# Shaping an antibody Fv against a DUF2190 protein

The starting design was an antibody Fv whose heavy chain (HC) and light chain (LC) lay across the strands and adjoining loops of a DUF2190 domain-containing protein from Hyphomicrobiales. Every structure and every change in binding described here was computed rather than measured.

Target: MDRLLIKTATAGGSIAHRRFVKFSADGTIVQASAATDLIVGVSDCPNGAVTGERADYILLGIAEIDIGGTVARGAFVTSDANGKAVAAAPASGANAVTAGQMRVSAVGGDIAEIFVHTGMMQGA

Starting design, numbered sequentially along each chain: VH: EVQLVESGGGLVQPGGSLRLSCAASGFTFSIYFMSWVRQAPGKGPEWVANIYLDGDYKHYVDSVKGRFTISRDNAKNSLYLQMNSLRAEDTAVYYCARLVLFGLYFDYWGQGTLVTVSS VL: DIQMTQSPSSLSASVGDRVTVTCRASEFIYLNLNWYQQKPGKAPKVLIYAASYLQSGVPSRFSGSGSGTDFTLTISSLQPEDFATYYCQQYDDLDITFGQGTKLEIK

At the center, CDR-H3 placed HC Phe102 against a largely nonpolar patch that included target Phe76, Met120 and Met121, while HC Leu101 and Leu104 covered target Leu60. Around them, HC Asp56, LC Asp92 and LC Asp95 formed salt bridges with target Lys7, Arg103 and Arg3, respectively. Each variant was made from the best design so far, called the parent sequence.

## CDR-H3 and its flanking loops

The first variant was HC D56E + HC G103A + LC Y91N. HC Asp56 had paired with target Lys7, HC Gly103 had made a backbone hydrogen bond to target His117, and LC Tyr91 had rested on target Phe115. Together, the mutations pushed predicted binding downward. The Fv could not be placed reliably on the target, so no contacts explained the loss.

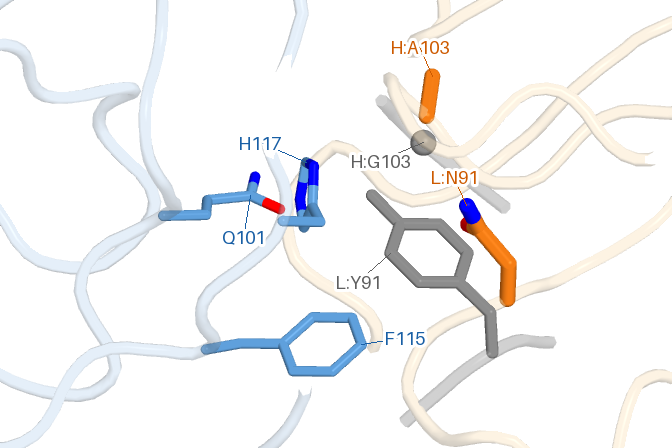
LC Y91N and HC G103A beside target Gln101, Phe115 and His117, with old side chains gray, new ones orange and target residues blue. The close-ups each come from a single predicted structure, whose polar contacts are dashed; only those that persist from model to model count as bonds in the text.

HC Y52D + HC F102L replaced a tyrosine lying on target Leu5 and Leu60 and the phenylalanine in the central patch. On this prediction, the pair would make binding stronger, and it became the parent sequence. HC Asp52 formed a salt bridge with target Lys7, while HC Leu102 retained the patch and made a backbone-to-backbone hydrogen bond with target Thr118. Either gain may have offset HC His59 losing contact with target Arg3.

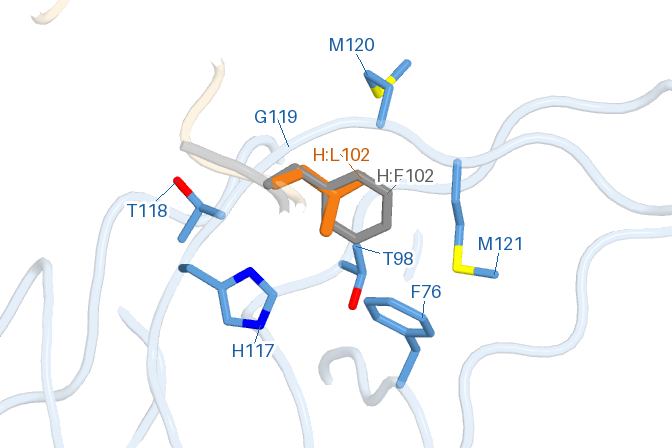
HC F102L among target Phe76, Thr98 and His117 through Met121.

HC Y57F + HC G103R altered a tyrosine on target Leu5 and the glycine bonded to target His117. Our calculations indicated that the pair strongly disfavored complex formation. No dependable binding geometry emerged. Both variants replacing HC Gly103 had lost ground, suggesting little room for a side chain, although neither tested it alone.

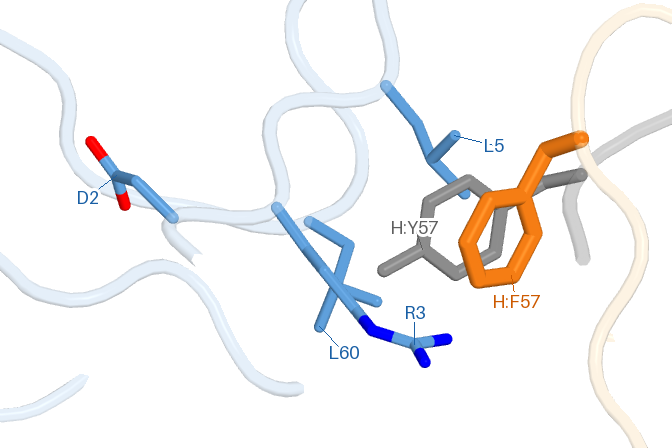
HC Y57F near target Asp2, Arg3, Leu5 and Leu60.

HC L102F + LC Y30S + LC D92S returned phenylalanine to the central patch and shortened two partners of target Arg103: LC Tyr30, which also touched target Arg73 and Gly74, and the salt-bridging LC Asp92. These mutations yielded a much looser predicted binder, with no trustworthy placement. Since the starting design had accommodated phenylalanine, the serines were the likelier cause, offering neither a ring nor a charge to the arginine.

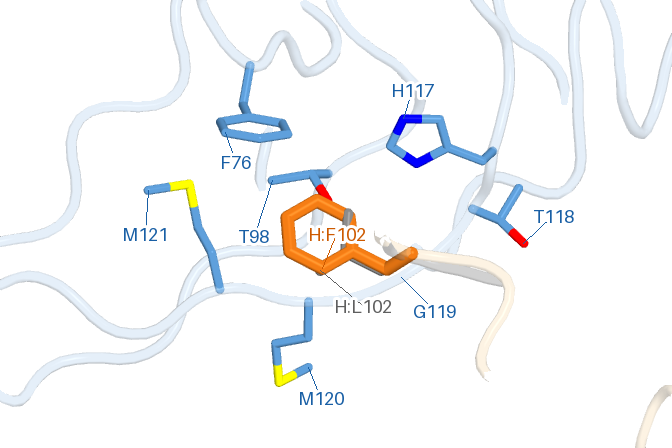
HC L102F among target Phe76, Thr98 and His117 through Met121.

## The light chain face

LC L31K + LC Y53R + LC Y91F changed all three light chain loops. LC Leu31 had grazed target Gly74 and Gln101, and LC Tyr53 had lain on target Phe76 and Met121. LC Tyr91 had hydrogen-bonded to target Gln101 while touching Phe115 and His117. The combination pushed predicted binding upward and was carried forward.

LC Lys31 only brushed target Gln101, but LC Arg53 kept its contact with target Met121 and hydrogen-bonded to the backbone of Gln122. LC Phe91 preserved the ring contacts without the hydroxyl. The arginine's long reach or the less polar ring may have supplied the benefit.

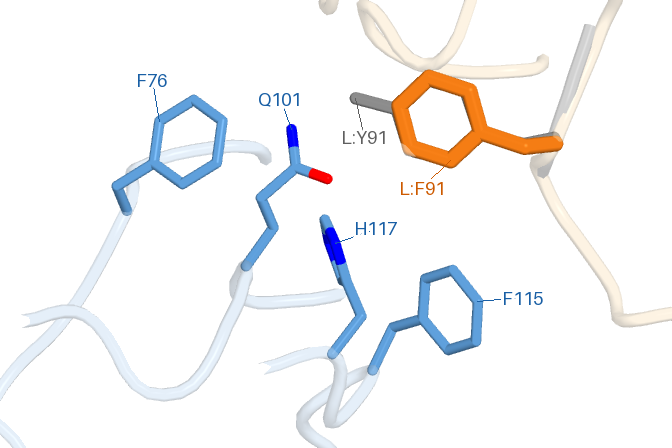
LC Y91F beside target Phe76, Gln101, Phe115 and His117.

## Around target Leu5

In HC F33V + HC Y57T + HC V100L, the phenylalanine had covered target Leu5 and Leu59. The tyrosine had touched target Leu5 and hydrogen-bonded to the backbone of Asp2, while the valine had no lasting target contact. On this prediction, the mutations would make binding much weaker. The bound arrangement was uncertain, but removing two rings plausibly left target Leu5 poorly covered.

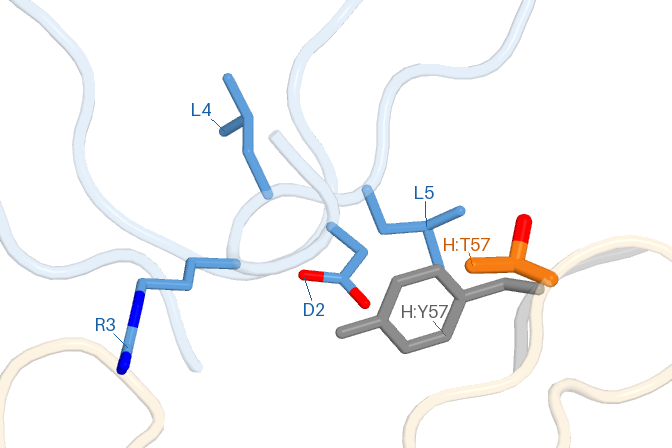
HC Y57T, overlaid on the parent's pose, near target Asp2 through Leu5.

HC Y57T + HC V100L changed the same tyrosine and valine while leaving HC Phe33 intact. Our calculations indicated that this pair disfavored complex formation. HC Thr57 still touched target Leu5 but lacked the bond to Asp2, and HC Leu100 found no steady partner. The loss was smaller than in the preceding variant, implying that HC F33V had done additional harm there.

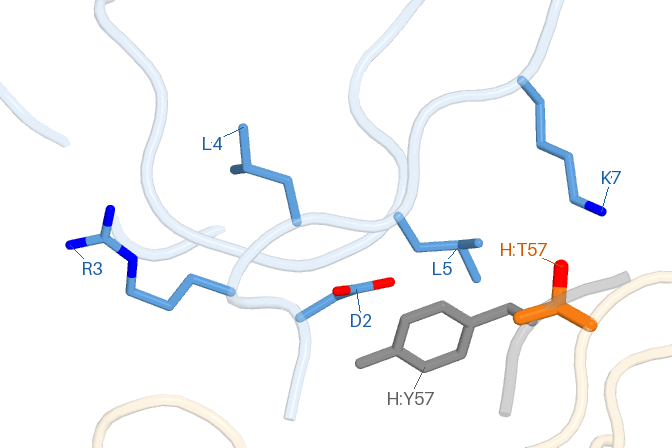
HC Y57T near target Asp2 through Leu5 and Lys7.

HC Y57H + LC D92L replaced that tyrosine on target Leu5 along with the aspartate paired with target Arg103. The result was a far looser predicted binder whose position was unresolved. Leucine cannot form a salt bridge, which offered a likely reason, though the histidine may also have contributed.

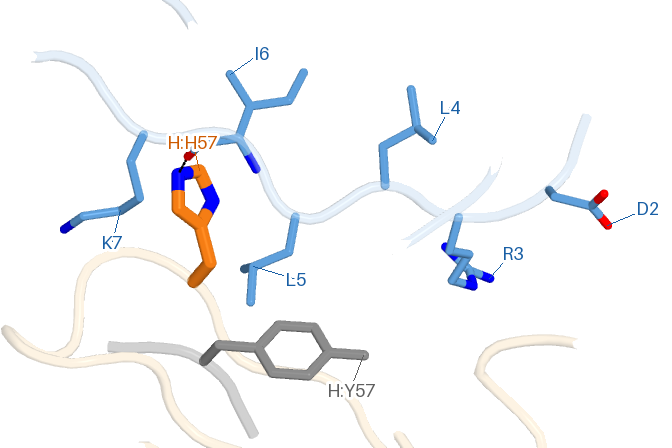
HC Y57H alongside target Asp2 through Lys7.

HC F33V + HC Y105R + LC I96W changed the ring over target Leu5 and Leu59 and two residues without persistent target contacts. The set drove predicted binding sharply downward. No reliable complex was obtained, but the result fitted the earlier indication that valine was too small at HC position 33.

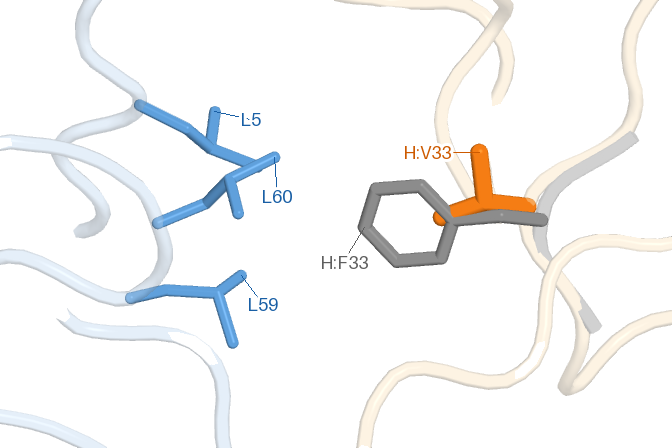
HC F33V, overlaid on the parent's pose, near target Leu5, Leu59 and Leu60.

## The margins of the interface

LC K31R + LC N32P altered two residues that only skimmed target Gln101, with the asparagine also brushing Arg103 and Phe115. On this prediction, the pair would weaken binding greatly. The Fv had no convincing placement. Proline restricts the backbone and removes its amide hydrogen, so it may have distorted CDR-L1.

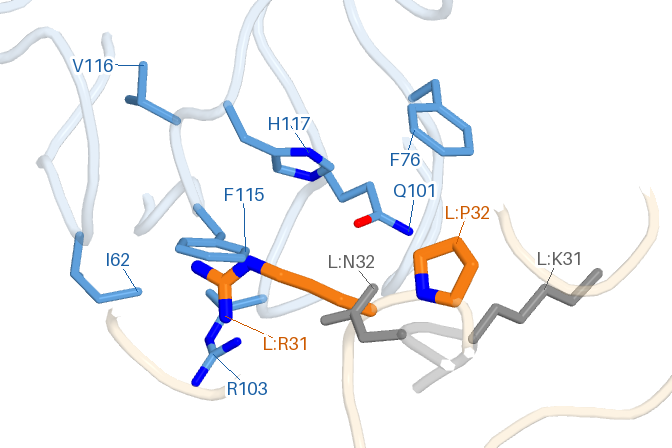
LC K31R and LC N32P, overlaid on the parent's pose, near target Gln101, Arg103, Phe115 and their neighbors.

HC L53P + HC Y105R changed two residues that had no steady hold on the target. The mutations yielded a tighter predicted binder, which became the parent sequence. Neither new residue made a lasting target contact, so contacts did not explain the gain. An effect on loop shape was one possibility.

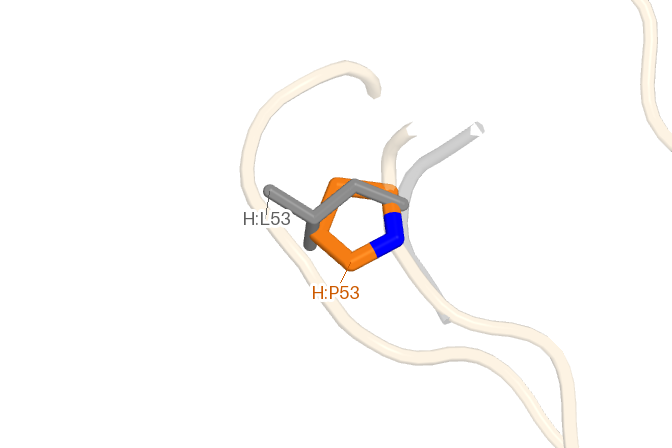
HC L53P, with no target residue close enough to be drawn.

## The nonpolar surface from target Leu5 to Phe115

HC Y57T + HC V100L + HC L104A joined the earlier tyrosine and valine mutations to one at a leucine spanning target Leu60 and Phe115. Our calculations indicated that the set strongly disfavored complex formation, and its geometry remained uncertain. Alanine probably could not span those target residues, although the changed parent sequence prevented a clean comparison with the earlier pair.

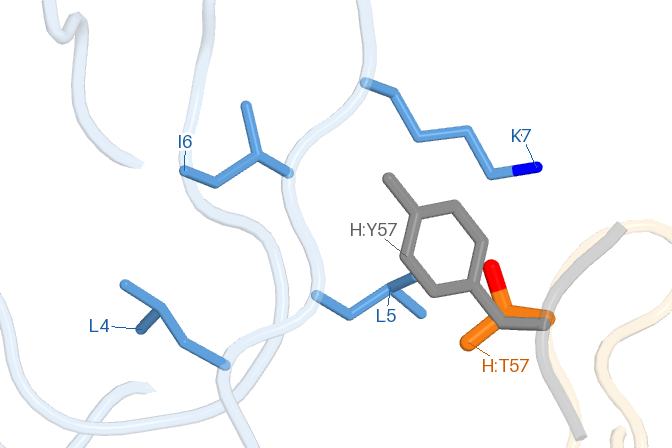
HC Y57T, overlaid on the parent's pose, near target Leu4 through Lys7.

HC F33V + HC Y57T + LC I96W replaced both rings on target Leu5 and an isoleucine with no regular target partner. Predicted binding fell steeply. HC Thr57 still met target Leu5, but HC Val33 hardly reached it, LC Trp96 added no steady contact, and HC Leu101 lost target Leu60. The smaller side chains appeared to loosen packing across this surface.

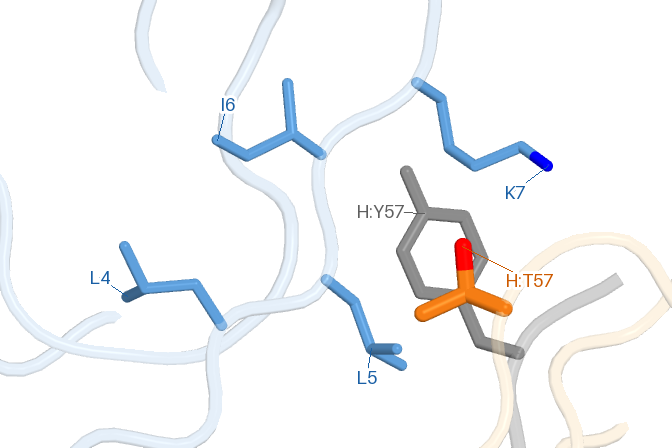
HC Y57T beside target Leu4 through Lys7.

HC F33L + LC F91Y changed two phenylalanines, the first on target Leu5 and Leu59 and the second on target Phe115 and His117. On this prediction, the pair would make binding much weaker. HC Leu33 merely grazed target Leu60. LC Tyr91 regained its hydrogen bond to target Gln101 but left His117, which HC Leu104 now touched. Lost packing at HC position 33 was a plausible cause, consistent with the valine variants, but the two mutations were not separated.

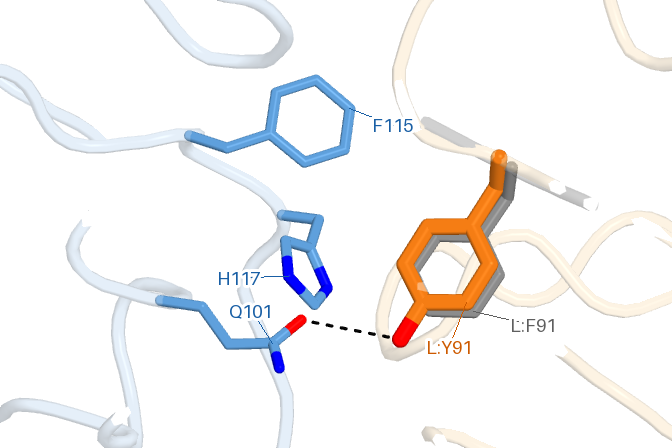
LC F91Y beside target Gln101, Phe115 and His117.

## The whole interface

The best design carried HC Y52D + HC L53P + HC F102L + HC Y105R + LC L31K + LC Y53R + LC Y91F. It was predicted to bind far better than the starting design, with moderate confidence in the modelled interface.

Final design: VH: EVQLVESGGGLVQPGGSLRLSCAASGFTFSIYFMSWVRQAPGKGPEWVANIDPDGDYKHYVDSVKGRFTISRDNAKNSLYLQMNSLRAEDTAVYYCARLVLLGLRFDYWGQGTLVTVSS VL: DIQMTQSPSSLSASVGDRVTVTCRASEFIYKNLNWYQQKPGKAPKVLIYAASRLQSGVPSRFSGSGSGTDFTLTISSLQPEDFATYYCQQFDDLDITFGQGTKLEIK

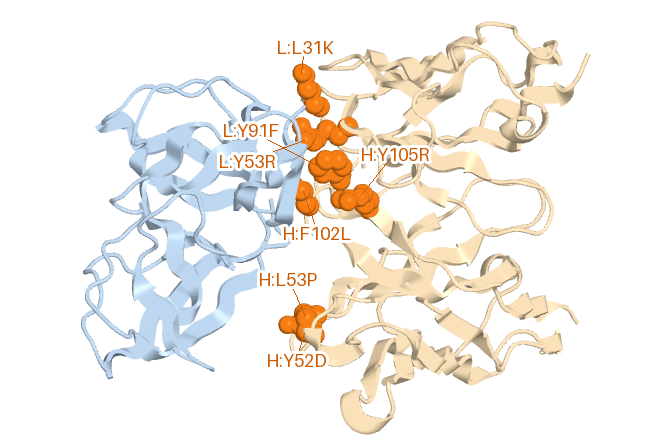
The final complex, with the target pale blue, the binder pale orange and side chains that differ from the start as orange spheres.

Against this target, the predictions favor a nonpolar center. HC Leu101, Leu102 and Leu104 and LC Phe91 covered the surface around target Leu60, Phe76 and Phe115, while aromatic HC Phe33 and Tyr57 covered target Leu5. They also favor acidic partners for the surrounding basic residues: HC Asp52, Asp54 and Asp56 for target Lys7, LC Asp92 for target Arg103, and LC Asp95 for target Arg3. At the edges, LC Tyr30 laid a ring against target Arg73 and Arg103, and LC Arg53 reached the backbone of target Gln122.

The predictions argue most clearly against shrinking HC Phe33. With less certainty, because the mutations came in groups, they discourage replacing HC Tyr57, adding a side chain at HC Gly103, trimming HC Leu104, removing the charge of LC Asp92, or placing proline at LC position 32.